# A nanobody against a Pedobacter PKD domain-containing protein

The surface that the starting nanobody covers on this Pedobacter PKD domain-containing protein is a short, largely hydrophobic helix with loop residues on either side. All structures and binding outcomes described here are computational estimates, and none has been measured.

Target sequence: MKIEKLIGCLLIVAMSFVACKKTSERVIDCFGESFLLSVHVKVNEANGKQVATEVKYLGSKTISGIKWEYGDGSTESTTGLVGNHTYASAGTYTVKARVSFRDGKSSCEVDPTKNVSIQ

Starting nanobody: EVQLVESGGGLVQPGGSLRLSCAASGYFTDSYIVGWYRQAPGKGREFVAAIFPGDITRYADSVKGRFTISRDNSKNTVYLQMNSLRAEDTAVYYCAALSFSDDILTYWGQGTQVTVSS

Co-folded model of the target and the binder:
Amino acid sequence: MKIEKLIGCLLIVAMSFVACKKTSERVIDCFGESFLLSVHVKVNEANGKQVATEVKYLGSKTISGIKWEYGDGSTESTTGLVGNHTYASAGTYTVKARVSFRDGKSSCEVDPTKNVSIQ
Amino acid sequence: EVQLVESGGGLVQPGGSLRLSCAASGYFTDSYIVGWYRQAPGKGREFVAAIFPGDITRYADSVKGRFTISRDNSKNTVYLQMNSLRAEDTAVYYCAALSFSDDILTYWGQGTQVTVSS
């Protein structure tokens, strides 16, 4: 496997030598994970503008984090699988979960979505 | 609604072959990507292979060169030919259909057991 994007030069310390380190990051293929993710949105019964969101995942890879985009310009980063948001206005919003996977030094992102109707 | 039925699983010796079938009730459209996943006991599901509209295929590294996915549109069926089977291929195999035109809406079959054992 070729690593095409490797550029790196280690910072120079005030010492008798210079170290140049090659930094690489592999991008794993997350195509298969796109079948294994879904976004679920539960609207609060007492406050119809408030939602709890959740990613459900059937796979075995490690999810390192989620960046939620609530469709009204608001975002939230979580280390767990659950997000919370209160919408200011009624409307139909697309909730997106930008799900980051990590496998050693390799990482990738899959972005499942769900439409929600806020009354 | 798409319904998927897997068949062709069974017990086979190492080095043997099996062919799995995924029959859809209703119509597969060009908007569906069909894949095979597998799940060993106590583990999450793992990608095996997928076939796209136009018969473009993808495989997990662990099965490349041994497994072949194909589609017969006249029978609304996707196949997984599994050759050179190994003990680590033992799992329940699931067919999955992902709508090409929807966000993430995956239809799953009920699974078929493949056991590779002496």
């Amino acid at each position: 496997m070729k690593i095409e994007k490797l550029i790196g030069c280690l910072l120079i310390v005030a010492m008798s030598f210079v170290a140049c380190k090659k930094t690489s990051e592999r991008v794993i293929d997350c195509f298969g994970e796109s079948f294994l993710l879904s976004v679920h949105v539960k609207v609060n019964e007492a406050n119809g503008k408030q939602v709890a969101t959740e990613v459900k995942y059937l796979g075995s890879k490690t999810i390192s984090g989620i960046k939620w985009e609530y469709g009204d310009g608001s975002t939230e980063s979580t280390t767990g699988l659950v997000g919370n948001h209160t919408y200011a206005s009624a409307g139909t919003y697309t909730v997106k979960a930008r799900v980051s996977f990590r496998d050693g030094k390799s990482s990738c992102e899959v972005d499942p979505t769900k439409n929600v109707s806020i009354q | 609604e798409v319904q998927l039925v897997e068949s062709g699983g069974g017990l086979v010796q190492p080095g043997g072959s099996l062919r799995l079938s995924c029959a859809a009730s209703g119509y597969f459209t060009d908007s569906y990507i069909v894949g095979w996943y597998r799940q060993a006991p106590g583990k999450g599901r793992e990608f095996v292979a997928a076939i796209f509209p136009g018969d473009i295929t993808r495989y997990a590294d662990s099965v490349k060169g041994r497994f072949t996915i194909s589609r017969d549109n006249s029978k609304n069926t996707v196949y997984l030919q599994m050759n050179s089977l190994r003990a680590e291929d033992t799992a329940v195999y699931y067919c999955a259909a992902l709508s090409f035109s929807d966000d993430i809406l995956t239809y799953w079959g009920q699974g078929t057991q493949v056991t590779v054992s002496s």

Residues are numbered sequentially along each chain, without an antibody numbering scheme. In the starting model, the binder's I33, F47, A50, F52 and R58 surround the target's F31, while its I33, Y37, L98 and T106 meet the target's F35. The binder's R45 and W108 contact the target's L36 and L58. Every change is made in the binder, and each variant is built on and compared with the best design so far, called the template.

## CDR3 and the edges of the helix

The first variant combines D103E and T106E in CDR3. D103 has no stable contact with the target, while T106 rests against the target's F35. The variant comes out behind in the prediction and is not kept. The model cannot place it reliably, so its contacts are unknown. A charged glutamate may be a poor neighbor for the phenyl ring, but the effects of the two changes cannot be separated.

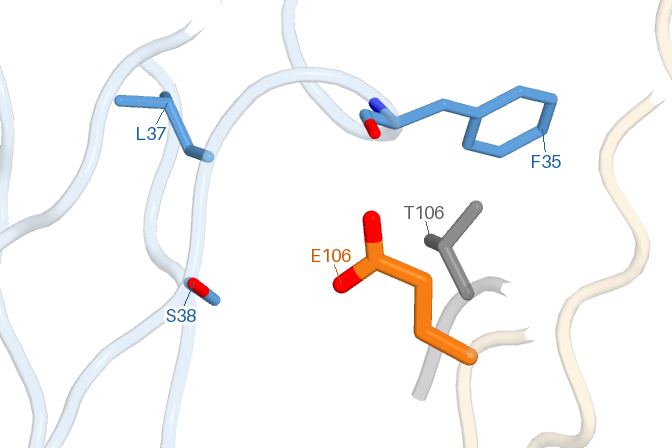
T106E beside the target's F35, L37 and S38, with the old side chain in gray, the new one in orange and target residues in blue. Dashes in these pictures mark polar contacts in a single prediction; the discussion ignores those that don't recur across predictions.

The next pairs R58S in CDR2 with D103L. The binder's R58 forms a salt bridge with the target's D29 and lies against its F31, whereas D103 makes no lasting contact. By the model, this variant is far less likely to bind, and it is set aside. No dependable binding geometry emerges. Serine has neither the charge nor the reach of arginine, so loss of the salt bridge is a plausible cause, though D103L may contribute.

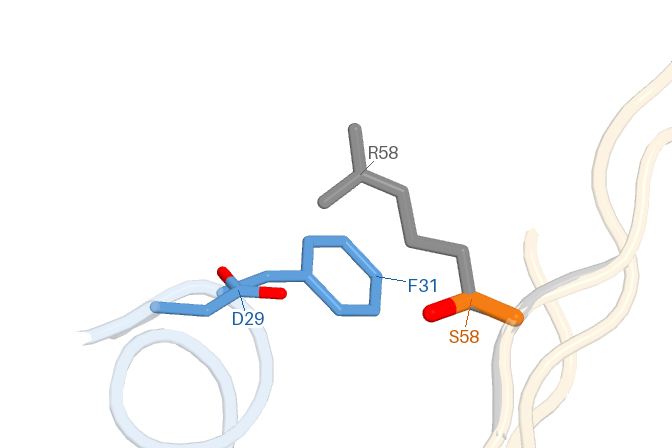
R58S near the target's D29 and F31, with the variant superposed on the template's pose.

A96V and I104L are both modest hydrophobic changes in CDR3. A96 only grazes the target's F35, and I104 has no consistent partner. The calculation disfavors the pair, leaving the starting design as the template. The variant's position on the target is uncertain. A branched valine might crowd the space near F35, but no contacts are available to support that reading.

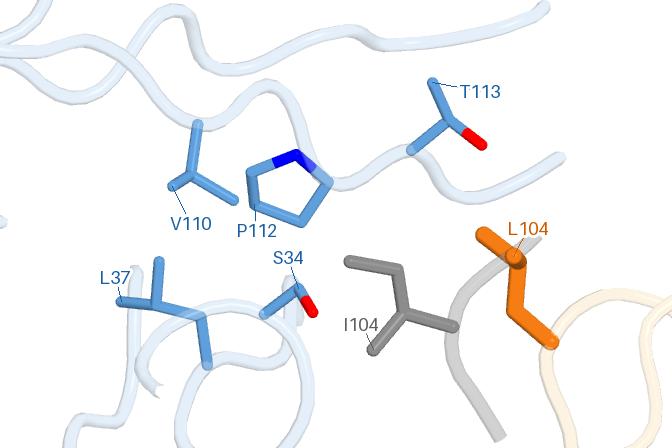
I104L near the target's S34, L37, V110, P112 and T113, with the variant superposed on the template's pose.

## The F31 patch and the middle of CDR3

I33T in CDR1 and F52I in CDR2 alter residues that both touch the target's F31, with I33 also reaching its F35. These changes are predicted to destabilize the complex and are dropped. T33 and I52 keep the same partners, and the binder's R45 gains a contact with the target's L58. The cost may therefore lie in the quality of the packing, since threonine is more polar than isoleucine and position 52 no longer offers an aromatic face to F31.

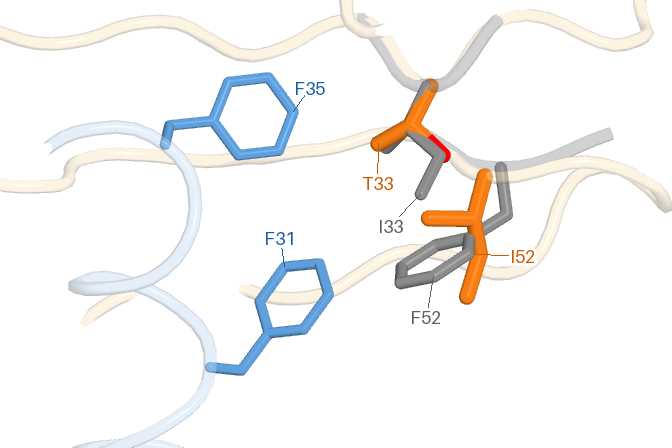
I33T and F52I beside the target's F31 and F35, with the template superposed on the variant's pose.

S101G and I104W replace CDR3 residues that have no regular contact with the target. The variant comes out ahead in the prediction and becomes the template. W104 lies against the target's S34, V110, D111 and P112, hydrogen-bonds to the backbone of S34, and forms a backbone-to-backbone hydrogen bond with T113. G101 sits just within reach of T113. Elsewhere, the binder's L98 now meets the target's S34, and its D103 hydrogen-bonds to the backbone of the target's N115.

The binder thus extends from the helix onto a strand near the target's C-terminus. The broad indole ring probably bridges the two surfaces, and glycine may give the loop the freedom to follow, although neither change is tested alone.

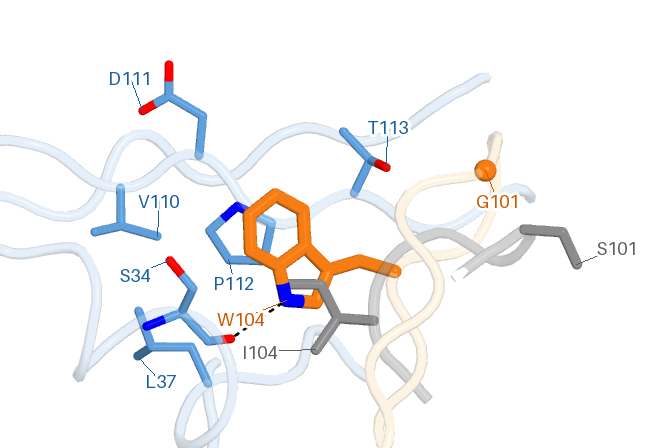
I104W and S101G with the target's S34, L37, V110, D111, P112 and T113.

The following variant carries A50W and D102S. A50 touches the target's F31, and the backbone of D102 hydrogen-bonds to the target's T113. The calculation disfavors it, so the template stands. W50 spreads over the target's F31, G32 and F35, while S102 keeps the T113 bond and adds one to N115. However, the binder's I33 loses touch with F31, and its R58 loses the salt bridge to D29. The bulky tryptophan may gain its contacts by displacing those of its neighbors.

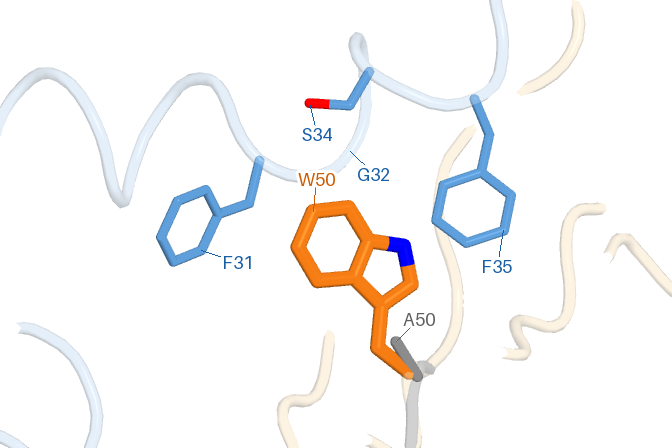
A50W beside the target's F31, G32, S34 and F35, with the template superposed on the variant's pose.

L98F and D103N come next. L98 contacts the target's S34 and F35, and D103 hydrogen-bonds to the backbone of its N115. Together the changes are predicted to stabilize the complex, and both enter the template. F98 has the same partners as the leucine, N103 keeps the hydrogen bond while also resting against N115, and the backbone of the binder's G101 now bonds to the target's T113. A phenyl ring may cover the helix more fully, and a neutral amide is generally easier to bury than a carboxylate. Either could account for the gain.

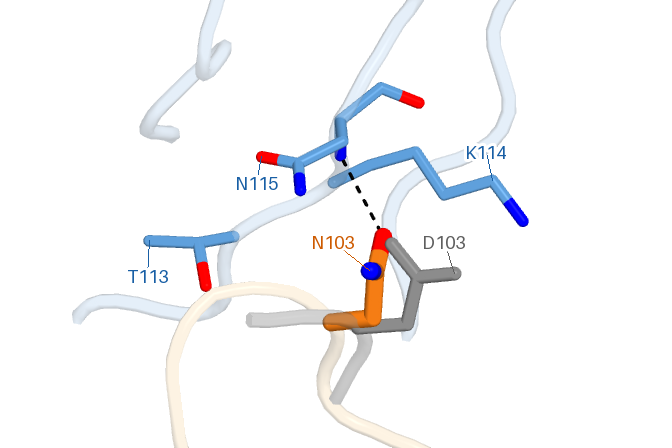
D103N beside the target's T113, K114 and N115, with the template superposed on the variant's pose.

## CDR1 and the strand-facing side of CDR3

I33D is combined with R58S. In this template the binder's I33 contacts the target's F35, and its R58 still engages D29 and F31. The variant falls far behind in the prediction and is discarded. The model finds no reliable arrangement for the complex. A likely explanation is that the pair puts a negative charge beside an aromatic ring while also removing the positive partner of D29.

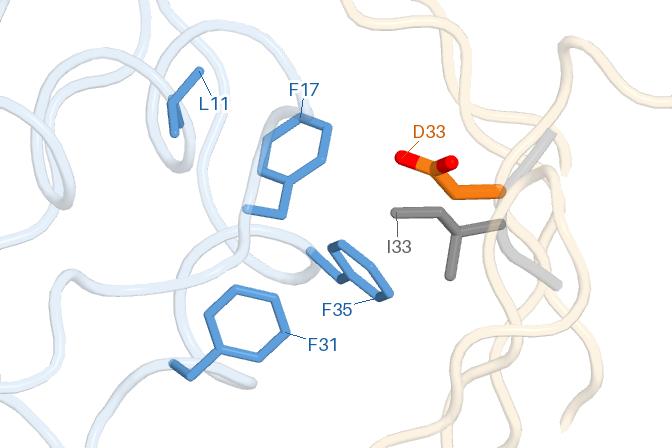
I33D with the target's L11, F17, F31 and F35.

I56V in CDR2 and F100Y in CDR3 are conservative changes at positions without persistent target contacts. The calculation rates the variant about level with the template, which is retained. Neither new side chain engages the target, consistent with the neutral result. The binder's N103 no longer rests against the target's N115, with no evident net cost.

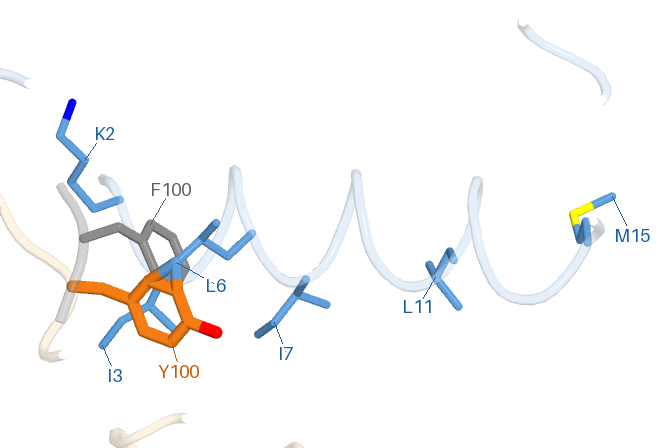
F100Y with the target's K2, I3, L6, I7, L11 and M15.

Another variant introduces A96T and D102N. A96 now sits against the target's F35, and D102 uses its backbone to hydrogen-bond with the target's T113 and K114. By the model, the variant is less likely to bind, and it is not carried forward. T96 and N102 preserve all of these interactions, so the contacts do not explain the decline. As with valine earlier, a branched side chain at position 96 may fit less well than alanine.

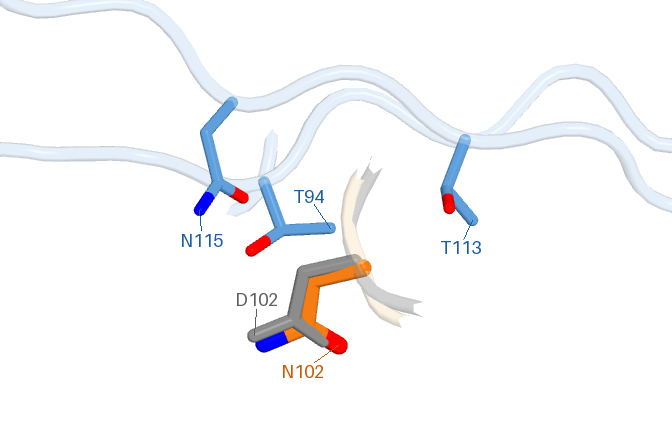
D102N near the target's T94, T113 and N115.

I33L and G101P change a residue that touches the target's F35 and one whose backbone bonds to its T113. They are predicted to destabilize the complex substantially and are rejected. L33 still meets F35, but the binder shifts on the target and P101 has no steady partner. The binder's D102 also loses its bond to T113, and its N103 loses hold of N115. Proline has no backbone NH and restricts the shape of a loop, so it plausibly pulls CDR3 away from the strand, though a role for I33L cannot be excluded.

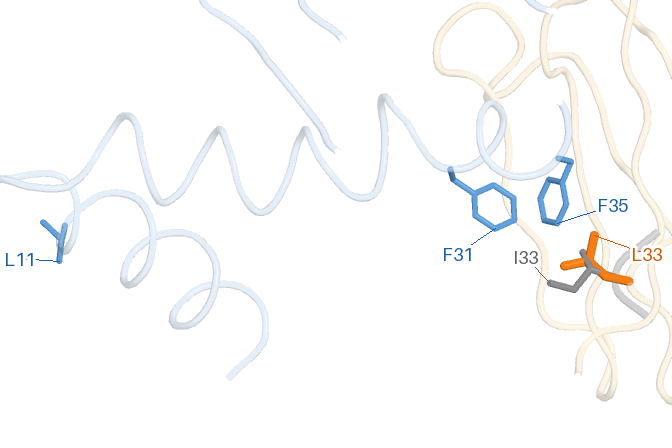
I33L with the target's L11, F31 and F35.

V34M in CDR1 is paired with F100R. The binder's V34 makes only glancing contact with the target's F35, and F100 has no stable partner. The calculation favors this variant, which becomes the template. M34 remains marginal to F35, and R100 forms no lasting interaction, so direct contacts do not account for the improvement. Methionine could alter packing within the nanobody, or arginine could suit an exposed position better, but both ideas are conjecture.

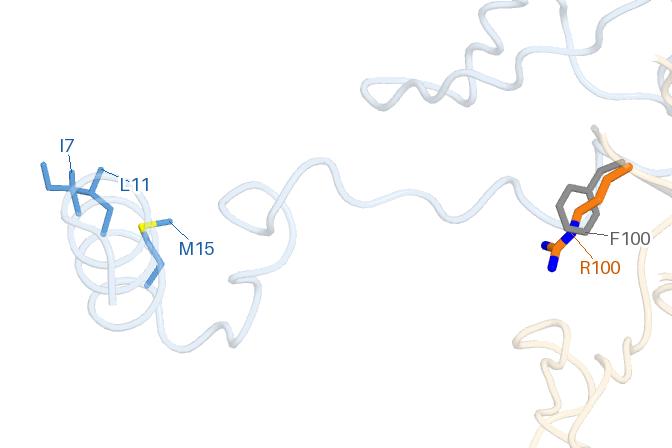
F100R with the target's I7, L11 and M15.

## Side chains around the helix and strand

R58S is now combined with F98L, which restores the starting residue at position 98. The binder's R58 holds the target's D29 and F31, and its F98 covers S34 and F35. The variant comes out behind in the prediction, and the template is unchanged. S58 has no stable target contact, L98 keeps both partners, and the binder's W104 regains a hydrogen bond to the backbone of the target's S34. The lost arginine interactions are a likely cost, in line with the other R58S variants, and the smaller leucine may add to it.

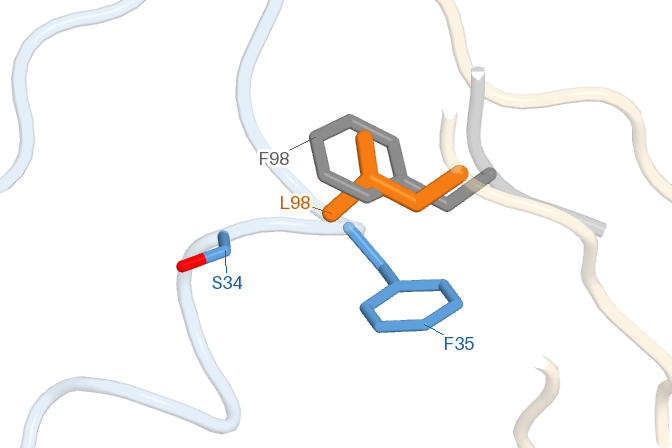
F98L beside the target's S34 and F35.

I33V and D102K affect both halves of the site. I33 contacts the target's F35, while the backbone of D102 bonds to its T113, K114 and N115. By the model, this variant is much less likely to bind, and it is dropped. Its placement is too uncertain to assign contacts. Valine offers F35 less surface, and lysine reverses the charge at position 102. Because serine and asparagine there also appear in disfavored variants, the aspartate side chain may matter in a way that its backbone contacts do not reveal.

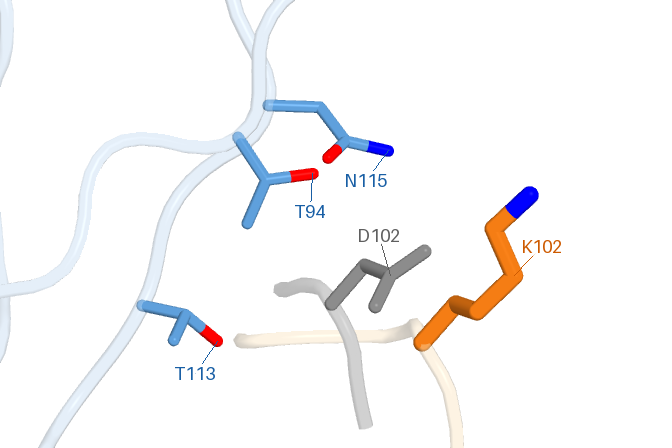
D102K near the target's T94, T113 and N115, with the variant superposed on the template's pose.

F52Y and F98W enlarge the rings that meet the helix, where F52 touches the target's F31 and F98 touches its S34 and F35. The calculation strongly disfavors the pair, and neither change is adopted. The model yields no trustworthy complex. The added hydroxyl, the wider indole or both may exceed the space available, which would suggest that aromatic character alone is not enough here.

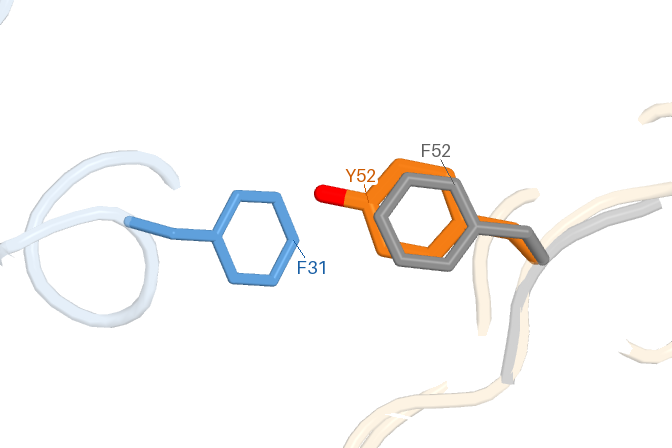
F52Y beside the target's F31, with the variant superposed on the template's pose.

F52V is tested with W104Y. F52 lies against the target's F31, while W104 spans its S34 and V110 through T113 and bonds to the T113 backbone. The changes are predicted to destabilize the complex severely, so the template stays. V52 hardly reaches F31, and Y104 retains only D111 and P112. The binder also loses the contact of A96 with F35, that of F98 with S34, and the bond from G101 to T113. Both replacements appear too small for their sites, and tyrosine in particular no longer links the helix to the strand.

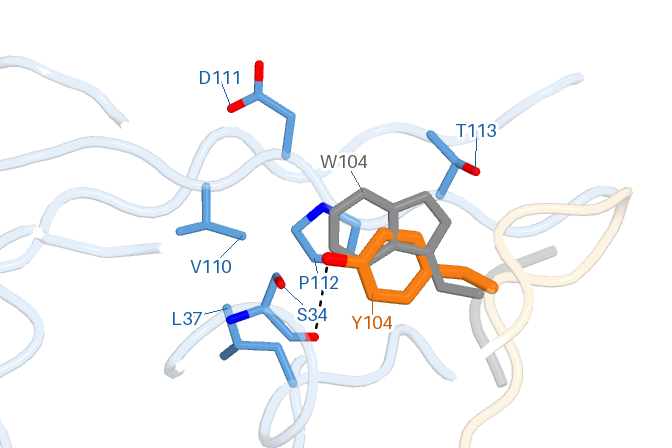
W104Y with the target's S34, L37, V110, D111, P112 and T113.

## The complete interface

The best design overall carries V34M, L98F, F100R, S101G, D103N and I104W. It comes out far ahead of the starting nanobody in the prediction, and its interface is modeled with confidence.

Final nanobody: EVQLVESGGGLVQPGGSLRLSCAASGYFTDSYIMGWYRQAPGKGREFVAAIFPGDITRYADSVKGRFTISRDNSKNTVYLQMNSLRAEDTAVYYCAAFSRGDNWLTYWGQGTQVTVSS

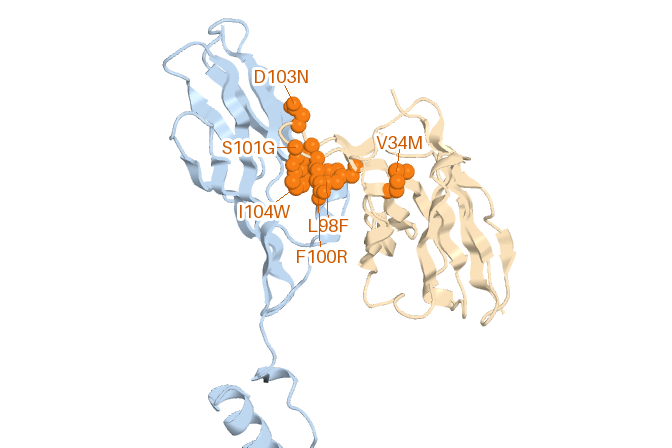
The final complex, with the target in pale blue, the binder in pale orange and side chains that differ from the start as orange spheres.

## What the target wants from a binder

The predictions favor a binder that covers the helix and continues onto the nearby strand. Since every variant carries two changes, the preferences at individual positions remain inferences.

At the helix, the target's F31 and F35 appear to want closely fitted hydrophobic partners: isoleucine at binder position 33, phenylalanine at 52 and 98, and small alanines at 50 and 96. Arginine at binder position 58 complements the target's D29 while lying against F31. The framework residues Y37, R45, F47 and W108, never varied here, cover the target's F31, G32, F35, L36 and L58, and T106 adds a hydrogen bond to the F35 backbone.

At the strand, the calculation favors tryptophan at binder position 104, reaching from the target's S34 to V110 through T113. The binder's G101, D102 and N103 supply hydrogen bonds along the target's T113 to N115, largely through backbone atoms. Binder positions 56 and 100 make no steady contact and seem more tolerant.

The predictions argue against removing the binder's R58, placing acidic residues beside the target's F35, and enlarging or shrinking the side chains fitted around the helix. They also argue against proline at binder position 101, loss of the aspartate at 102, and a smaller side chain at 104.